Side chain changes in a minibinder for a CHORD domain-containing protein

The target was a CHORD domain-containing protein from Hexapoda.

Target sequence: MPTMVVCYNRGCGQSFDPQNNNEDCVHHPGVPFFHDAYKGWSCCNKKSVDFTEFLNIKGCTRGLHSNEKPPEPEKRKEDSSLTEDARLRQR

Starting binder: SLHMLRKRMLMVVPMLREISKNDKDPDIREIINHARKYARQGDRQKFIIVLQIYIDFRPEYSDIVDRLIKMVQ

Co-folded model of the target and the binder:
């Protein structure tokens, strides 16, 4: 019996059969960021103040599903001048 | 079954709240509130995406949250 597993590509959220994988995965190769009230993906230039709208931002890449967890993102700095909640580690 | 899936998603939400009970970040609170919304709707895809976003924001909880994701896999 095939076992369905979760896809770990960001923004996909589907389950797939690893023995019958296909290029059906629409996902974001980047990481999520929240800056002020805006929520977006680091891989494309789309963002929203609304969380539901942010989750509906279509993935900018299509490829194979993956059950491998992505590497841990680099930890953001946490102090009063560089809070990560509303600000990205960008510049 | 769909009833069992929704029930498992609804059980995961308080576990996630317990993990984050001392986390004052309003973005974390918003993530958890949306996880509850999708659990109530029975939307597994969005529920999984939201839990994965939680991992991205709090990678120190990756192993625990991955086990939660497997409960609804």
């Amino acid at each position: 019996m095939p076992t369905m597993v979760v896809c770990y590509n960001r923004g996909c959220g589907q389950s797939f059969d690893p023995q019958n994988n296909n290029e059906d995965c629409v996902h974001h190769p980047g990481v999520p960021f929240f800056h002020d009230a805006y929520k977006g993906w680091s891989c494309c230039n789309k963002k929203s103040v609304d969380f539901t709208e942010f989750l509906n931002i279509k993935g900018c890449t299509r490829g194979l599903h993956s059950n491998e967890k992505p590497p841990e993102p680099e930890k953001r700095k946490e102090d009063s001048s560089l809070t990560e909640d509303a600000r990205l580690r960008q510049r | 079954s769909l009833h069992m899936l929704r029930k498992r998603m609804l059980m995961v939400v308080p576990m996630l709240r317990e993990i984050s009970k001392n986390d004052k970040d309003p973005d974390i609170r918003e993530i958890i509130n949306h996880a509850r919304k999708y659990a109530r709707q029975g939307d597994r895809q969005k529920f999984i995406i939201v839990l994965q976003i939680y991992i991205d924001f709090r990678p120190e909880y990756s192993d625990i949250v991955d086990r939660l994701i497997k409960m609804v896999q």

All structures and binding effects here were predicted rather than measured, and they may be mistaken.

Given R44K and I53A in the binder, the model expected diminished binding. I53, on helix 3, had packed against the target's P32, W41 and F54, and alanine held none of them. K44 gained a hydrogen bond to target S15, so the lost hydrophobic packing seemed the likelier cause. The starting binder remained the template, the best design so far and the basis for the next variant.

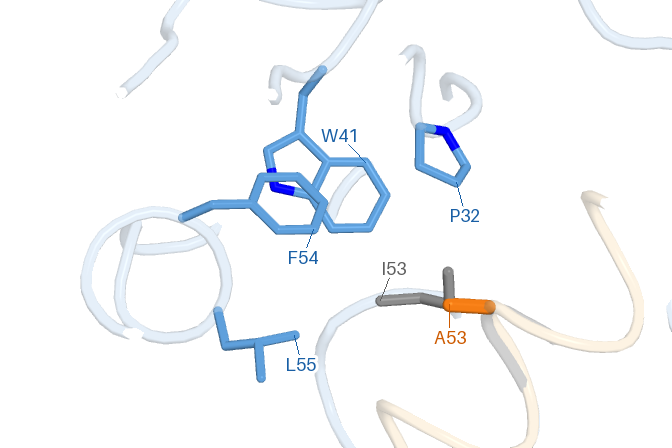
I53A beside target P32, W41, F54 and L55, with the old side chain gray, the new one orange and target residues blue. Each close-up shows one of several predicted models, with close polar atoms joined by dashes; a bond that most other predictions lack is treated as absent in the text.

Probably, P26Y and K70F left the binder holding the target about as tightly. Position 26, on helix 2, had no steady contact as either residue. On helix 4, K70 had only grazed target Y8, and phenylalanine found no lasting partner. Neither was kept.

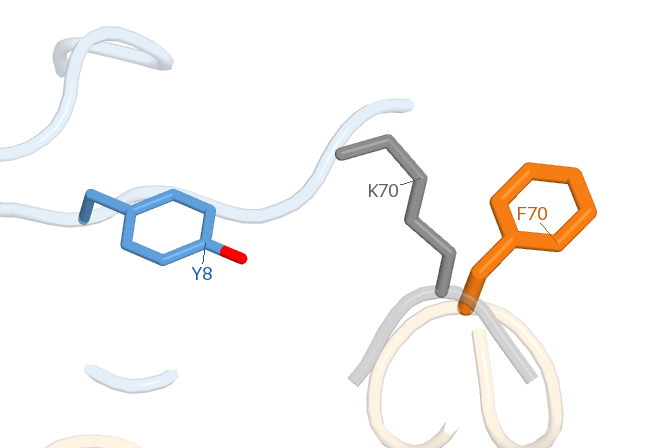
K70F with target Y8.

Our calculations indicated that Q45K, V50A, D56E and R58E together were roughly neutral toward complex formation. On helix 3, E56 preserved the salt bridge to target R10, suggesting that either acid could serve there. K45 lost a hydrogen bond to the backbone of target C12, A50 drew away from target L55, and loop position 58 still had no steady contact. The template stood.

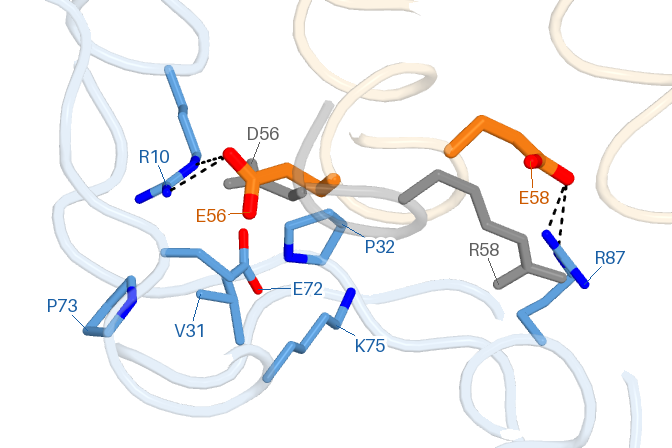
D56E and R58E with target residues including R10, P32 and E72.

With I31F and D66P made, binding was likely to be comparable. F31, on helix 2, packed against target F34 and F51 as isoleucine had, so this aromatic patch apparently accepted either hydrophobic shape. P66, on helix 4, gave up a hydrogen bond to target Y8 with no evident net cost. The pair was set aside.

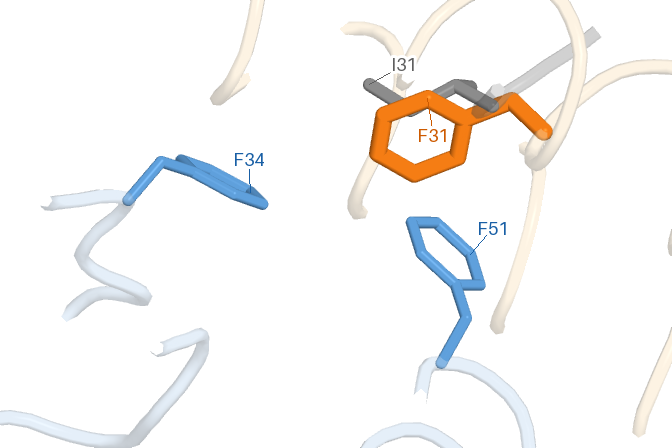
I31F with target F34 and F51.

Relative to the template, K37S and S62Q seemed to favor complex formation. Serine lost the hydrogen bond from position 37, on helix 2, to target T52. On helix 4, Q62 packed against target K69 where serine had hydrogen bonded to it, and the binder's D66 gained a salt bridge to that lysine. These trades did not clearly explain the gain. Both substitutions entered the template.

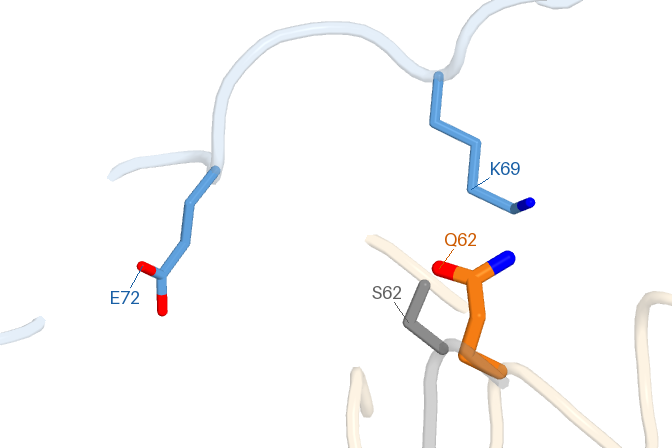
S62Q with target K69 and E72.

With E60K, the binder was expected to bind about as tightly. This loop position had no steady target contact with either charge, which may be why the reversal mattered little. It was not adopted.

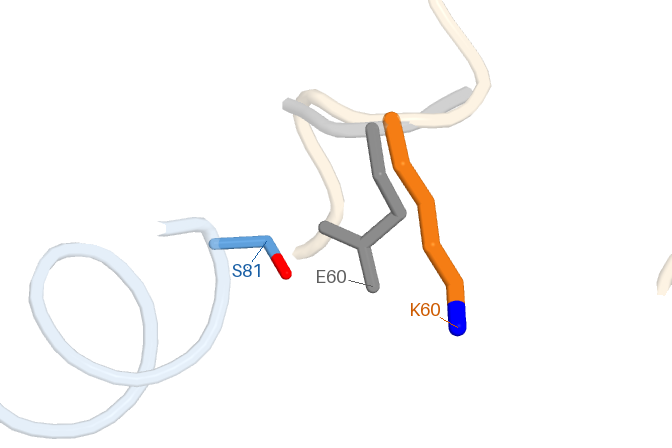
E60K with target S81.

Given H34N, the model expected improved binding. Asparagine packed against target F51 from helix 2, as histidine had. Nearby, the binder's Y38 gained a hydrogen bond to target T52, and its E30 gained packing against target K39. The smaller side chain may have let its neighbors settle closer. H34N was carried forward.

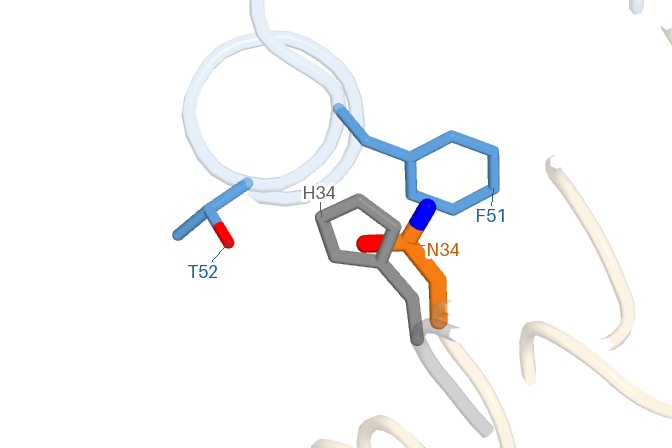
H34N with target F51 and T52.

N34Q and F57Y probably left the binder holding the target far less tightly. Q34 still met target F51, but the new contacts of binder Y38 and E30 disappeared, consistent with a need for a compact residue at 34. On helix 3, Y57 stayed against target F34 and hydrogen bonded to its backbone, but lost target P32. Either substitution could have been responsible, and both were dropped.

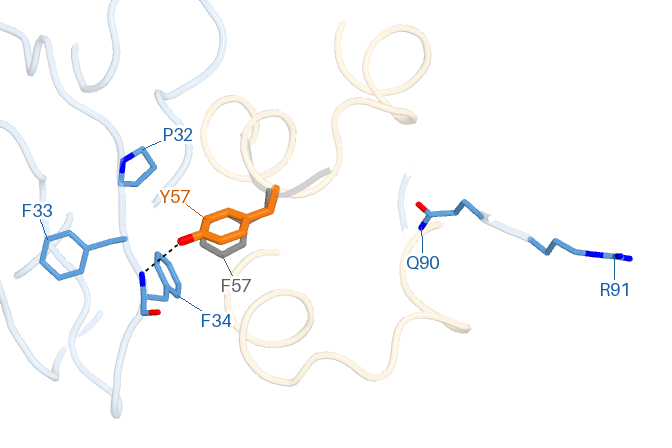
F57Y with target residues including P32, F33 and F34.

Our calculations indicated that S37K and V50T favored complex formation. The restored lysine recovered its hydrogen bond to target T52. Threonine, similar in shape to valine, kept position 50 against target F51, and the binder's K46 gained packing on target T52. Since K37 had been removed in an earlier improvement, its bond alone was an uncertain explanation. Both joined the template.

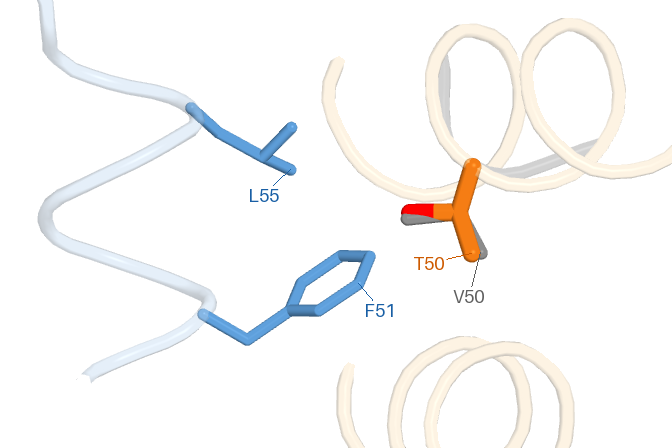
V50T with target F51 and L55.

If R44K, I49Q, Q62E and D66L were made together, binding was likely to be much poorer. I49, on helix 3, had lain across target G11, C12 and G13. Glutamine hydrogen bonded to that backbone and reached target L55, but packed against less of the loop. Glycines leave a flat surface that may suit a hydrophobic partner better. Hydrogen bonds from position 44 to target S15 and from 66 to target Y8 also vanished, while E62 remained peripheral. The cause could not be isolated, and none was kept.

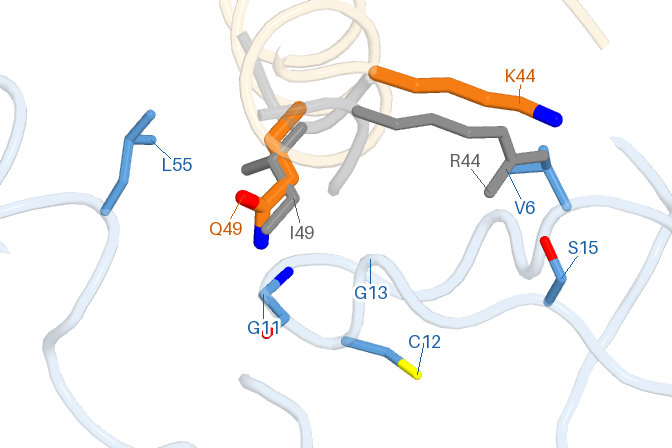
I49Q and R44K with target residues including G11, C12, G13 and S15.

Against the template, T50S and F57I seemed to disfavor complex formation. Serine, lacking threonine's methyl group, only brushed target F51 and L55. I57 retained target F34 but lost P32, as tyrosine had. Thinner packing at either site could explain the result, and the template was unchanged.

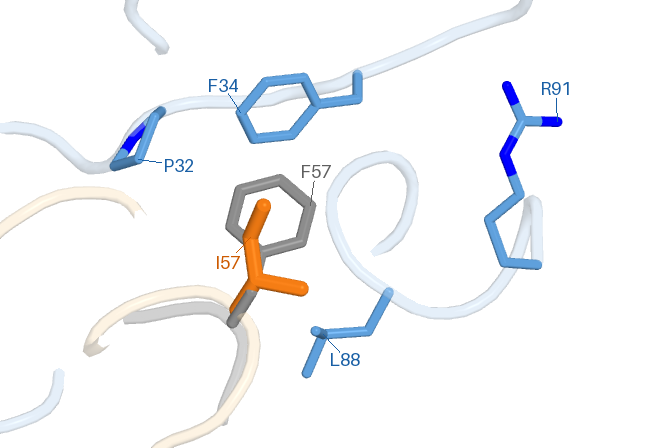
F57I with target P32, F34, L88 and R91.

With R44L, I53V, D56K and I69M, the binder was expected to bind far less tightly. K56 hydrogen bonded to the backbone of target P32, but replaced the salt bridge to target R10 with a presumably unwelcome positive charge. The shorter V53 touched target F34 but no longer reached W41. L44 lost the bond to target S15, and M69, on helix 4, kept target Y8 but lost V6. Several losses probably added up, and the variant was discarded.

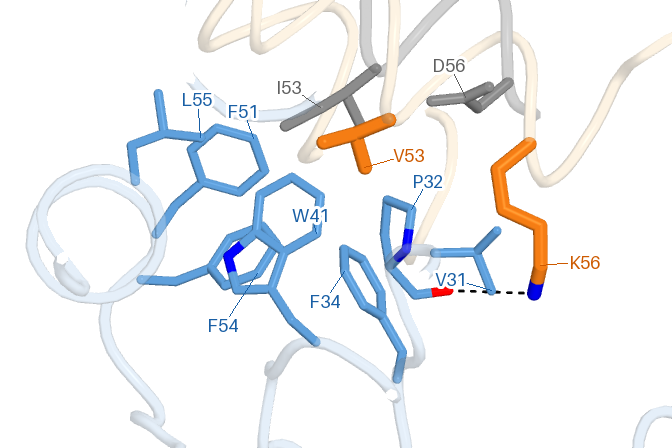
I53V and D56K with target residues including P32, W41 and F54.

Given E30D and K46E, the model expected greatly diminished binding. On helix 2, the shorter D30 kept the salt bridge to target K39 but lost packing against K39 and F51. On helix 3, E46 retained target L55 but lost packing on T52 and the hydrogen bond to N56. The long original side chains may have mattered for their reach as well as their charge, and both stayed in the template.

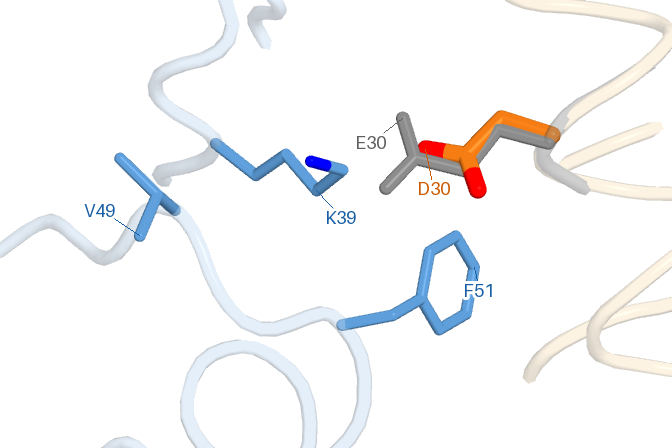
E30D with target K39, V49 and F51.

Y38F and K46W probably weakened binding a great deal. F38 still packed against target F51 and L55 but had no hydroxyl for T52, and binder K37 lost its bond to that threonine too. W46 covered target T52, L55 and N56 without hydrogen bonding to N56. This target helix appeared to need polar partners as well as packing. Neither was retained.

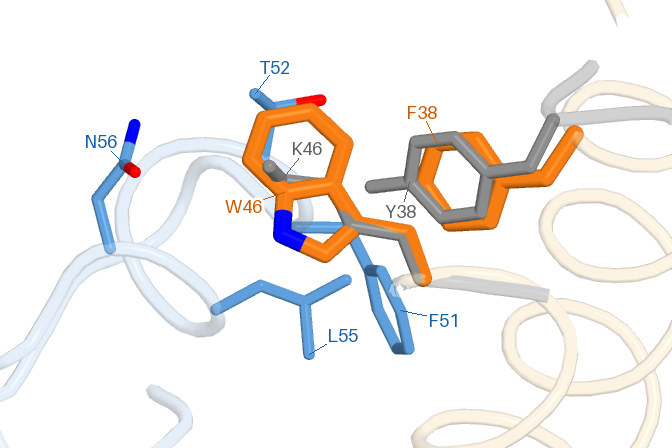
K46W and Y38F with target F51, T52, L55 and N56.

Our calculations indicated that R44E, E60K, Q62S and K70R favored complex formation. The restored S62 hydrogen bonded to the backbone of target P70, and K60 grazed target E72 and P73. The binder's I55 gained packing on target Y8 and P70, and its D63 gained a backbone hydrogen bond to target E72. E44 lost the bond to target S15, and R70 had no steady contact. A closer fit to the target's proline-rich stretch may have helped, though no single substitution could be credited. All four entered the template.

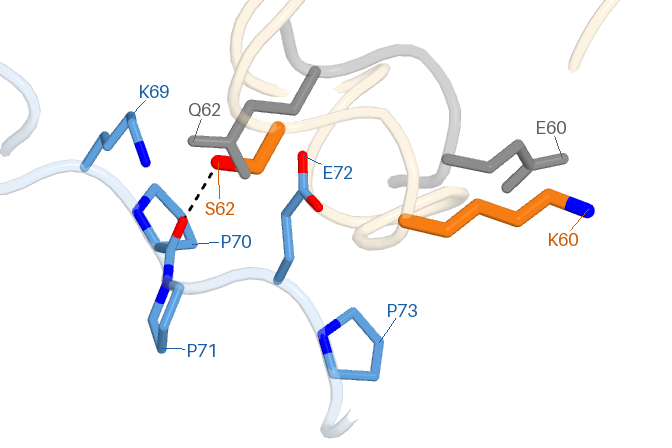
Q62S and E60K with target K69, P70, P71, E72 and P73.

With Y38V and F57K made, binding was likely to be poorer. Valine lost tyrosine's packing on target F51 and its bond to T52, and scarcely reached L55. K57 kept target F34 but, like the other replacements there, lost P32. Both rings seemed hard to replace, and the template was retained.

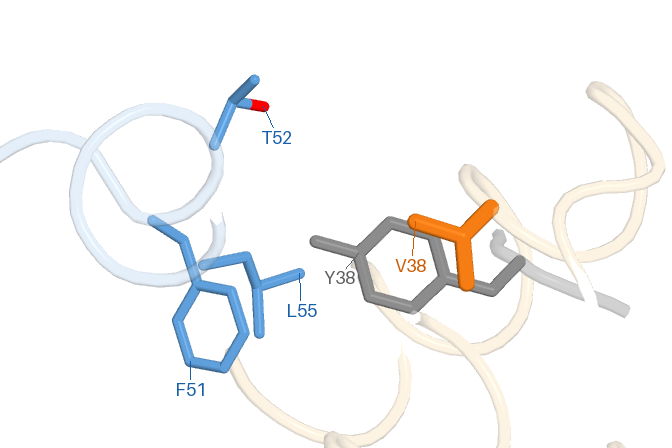
Y38V with target F51, T52 and L55.

The best design overall carried H34N, R44E, V50T, E60K and K70R, with K37 and S62 back as they began. It was predicted to bind far better than the starting binder, with a confidently modelled interface.

Final binder: SLHMLRKRMLMVVPMLREISKNDKDPDIREIINNARKYARQGDEQKFIITLQIYIDFRPKYSDIVDRLIRMVQ

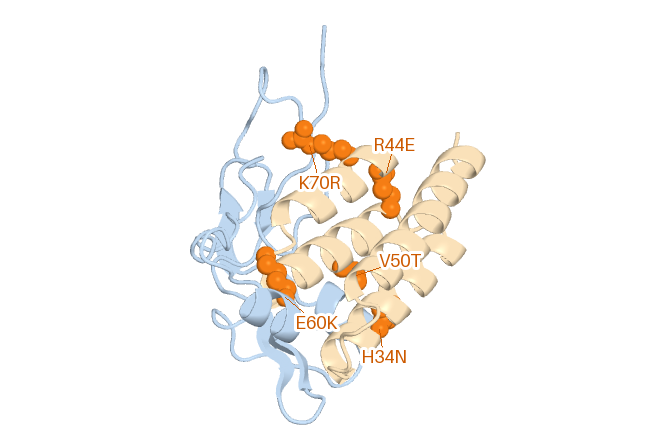
The final complex, with the target pale blue, the binder pale orange and side chains that differ from the start shown as orange spheres.

For this target, the predictions favored a hydrophobic center on the binder's helix 3: I53 against target P32, W41 and F54, F57 spanning target P32 and F34, and I49 over the target's G11 to G13 loop. Beside these, they favored an acid at binder position 56 to pair with target R10.

Along the target helix from F51 to N56, they favored side chains that both packed and hydrogen bonded, notably binder Y38 with target T52 and binder K46 with target N56. The modelled fit also suited a hydrophobic residue at 31, threonine at 50, a long acid at 30 for target K39, and a compact asparagine at 34, the only gain traced to a single substitution.

The predictions argued against shrinking binder position 53, replacing F57 or Y38, putting a polar residue at 49 or a positive charge at 56, shortening E30, or exchanging K46 for an acid or a bulky ring. Those warnings came from combined substitutions, so each remained an inference. Binder positions 26, 44, 58, 60, 62 and 70 appeared more forgiving.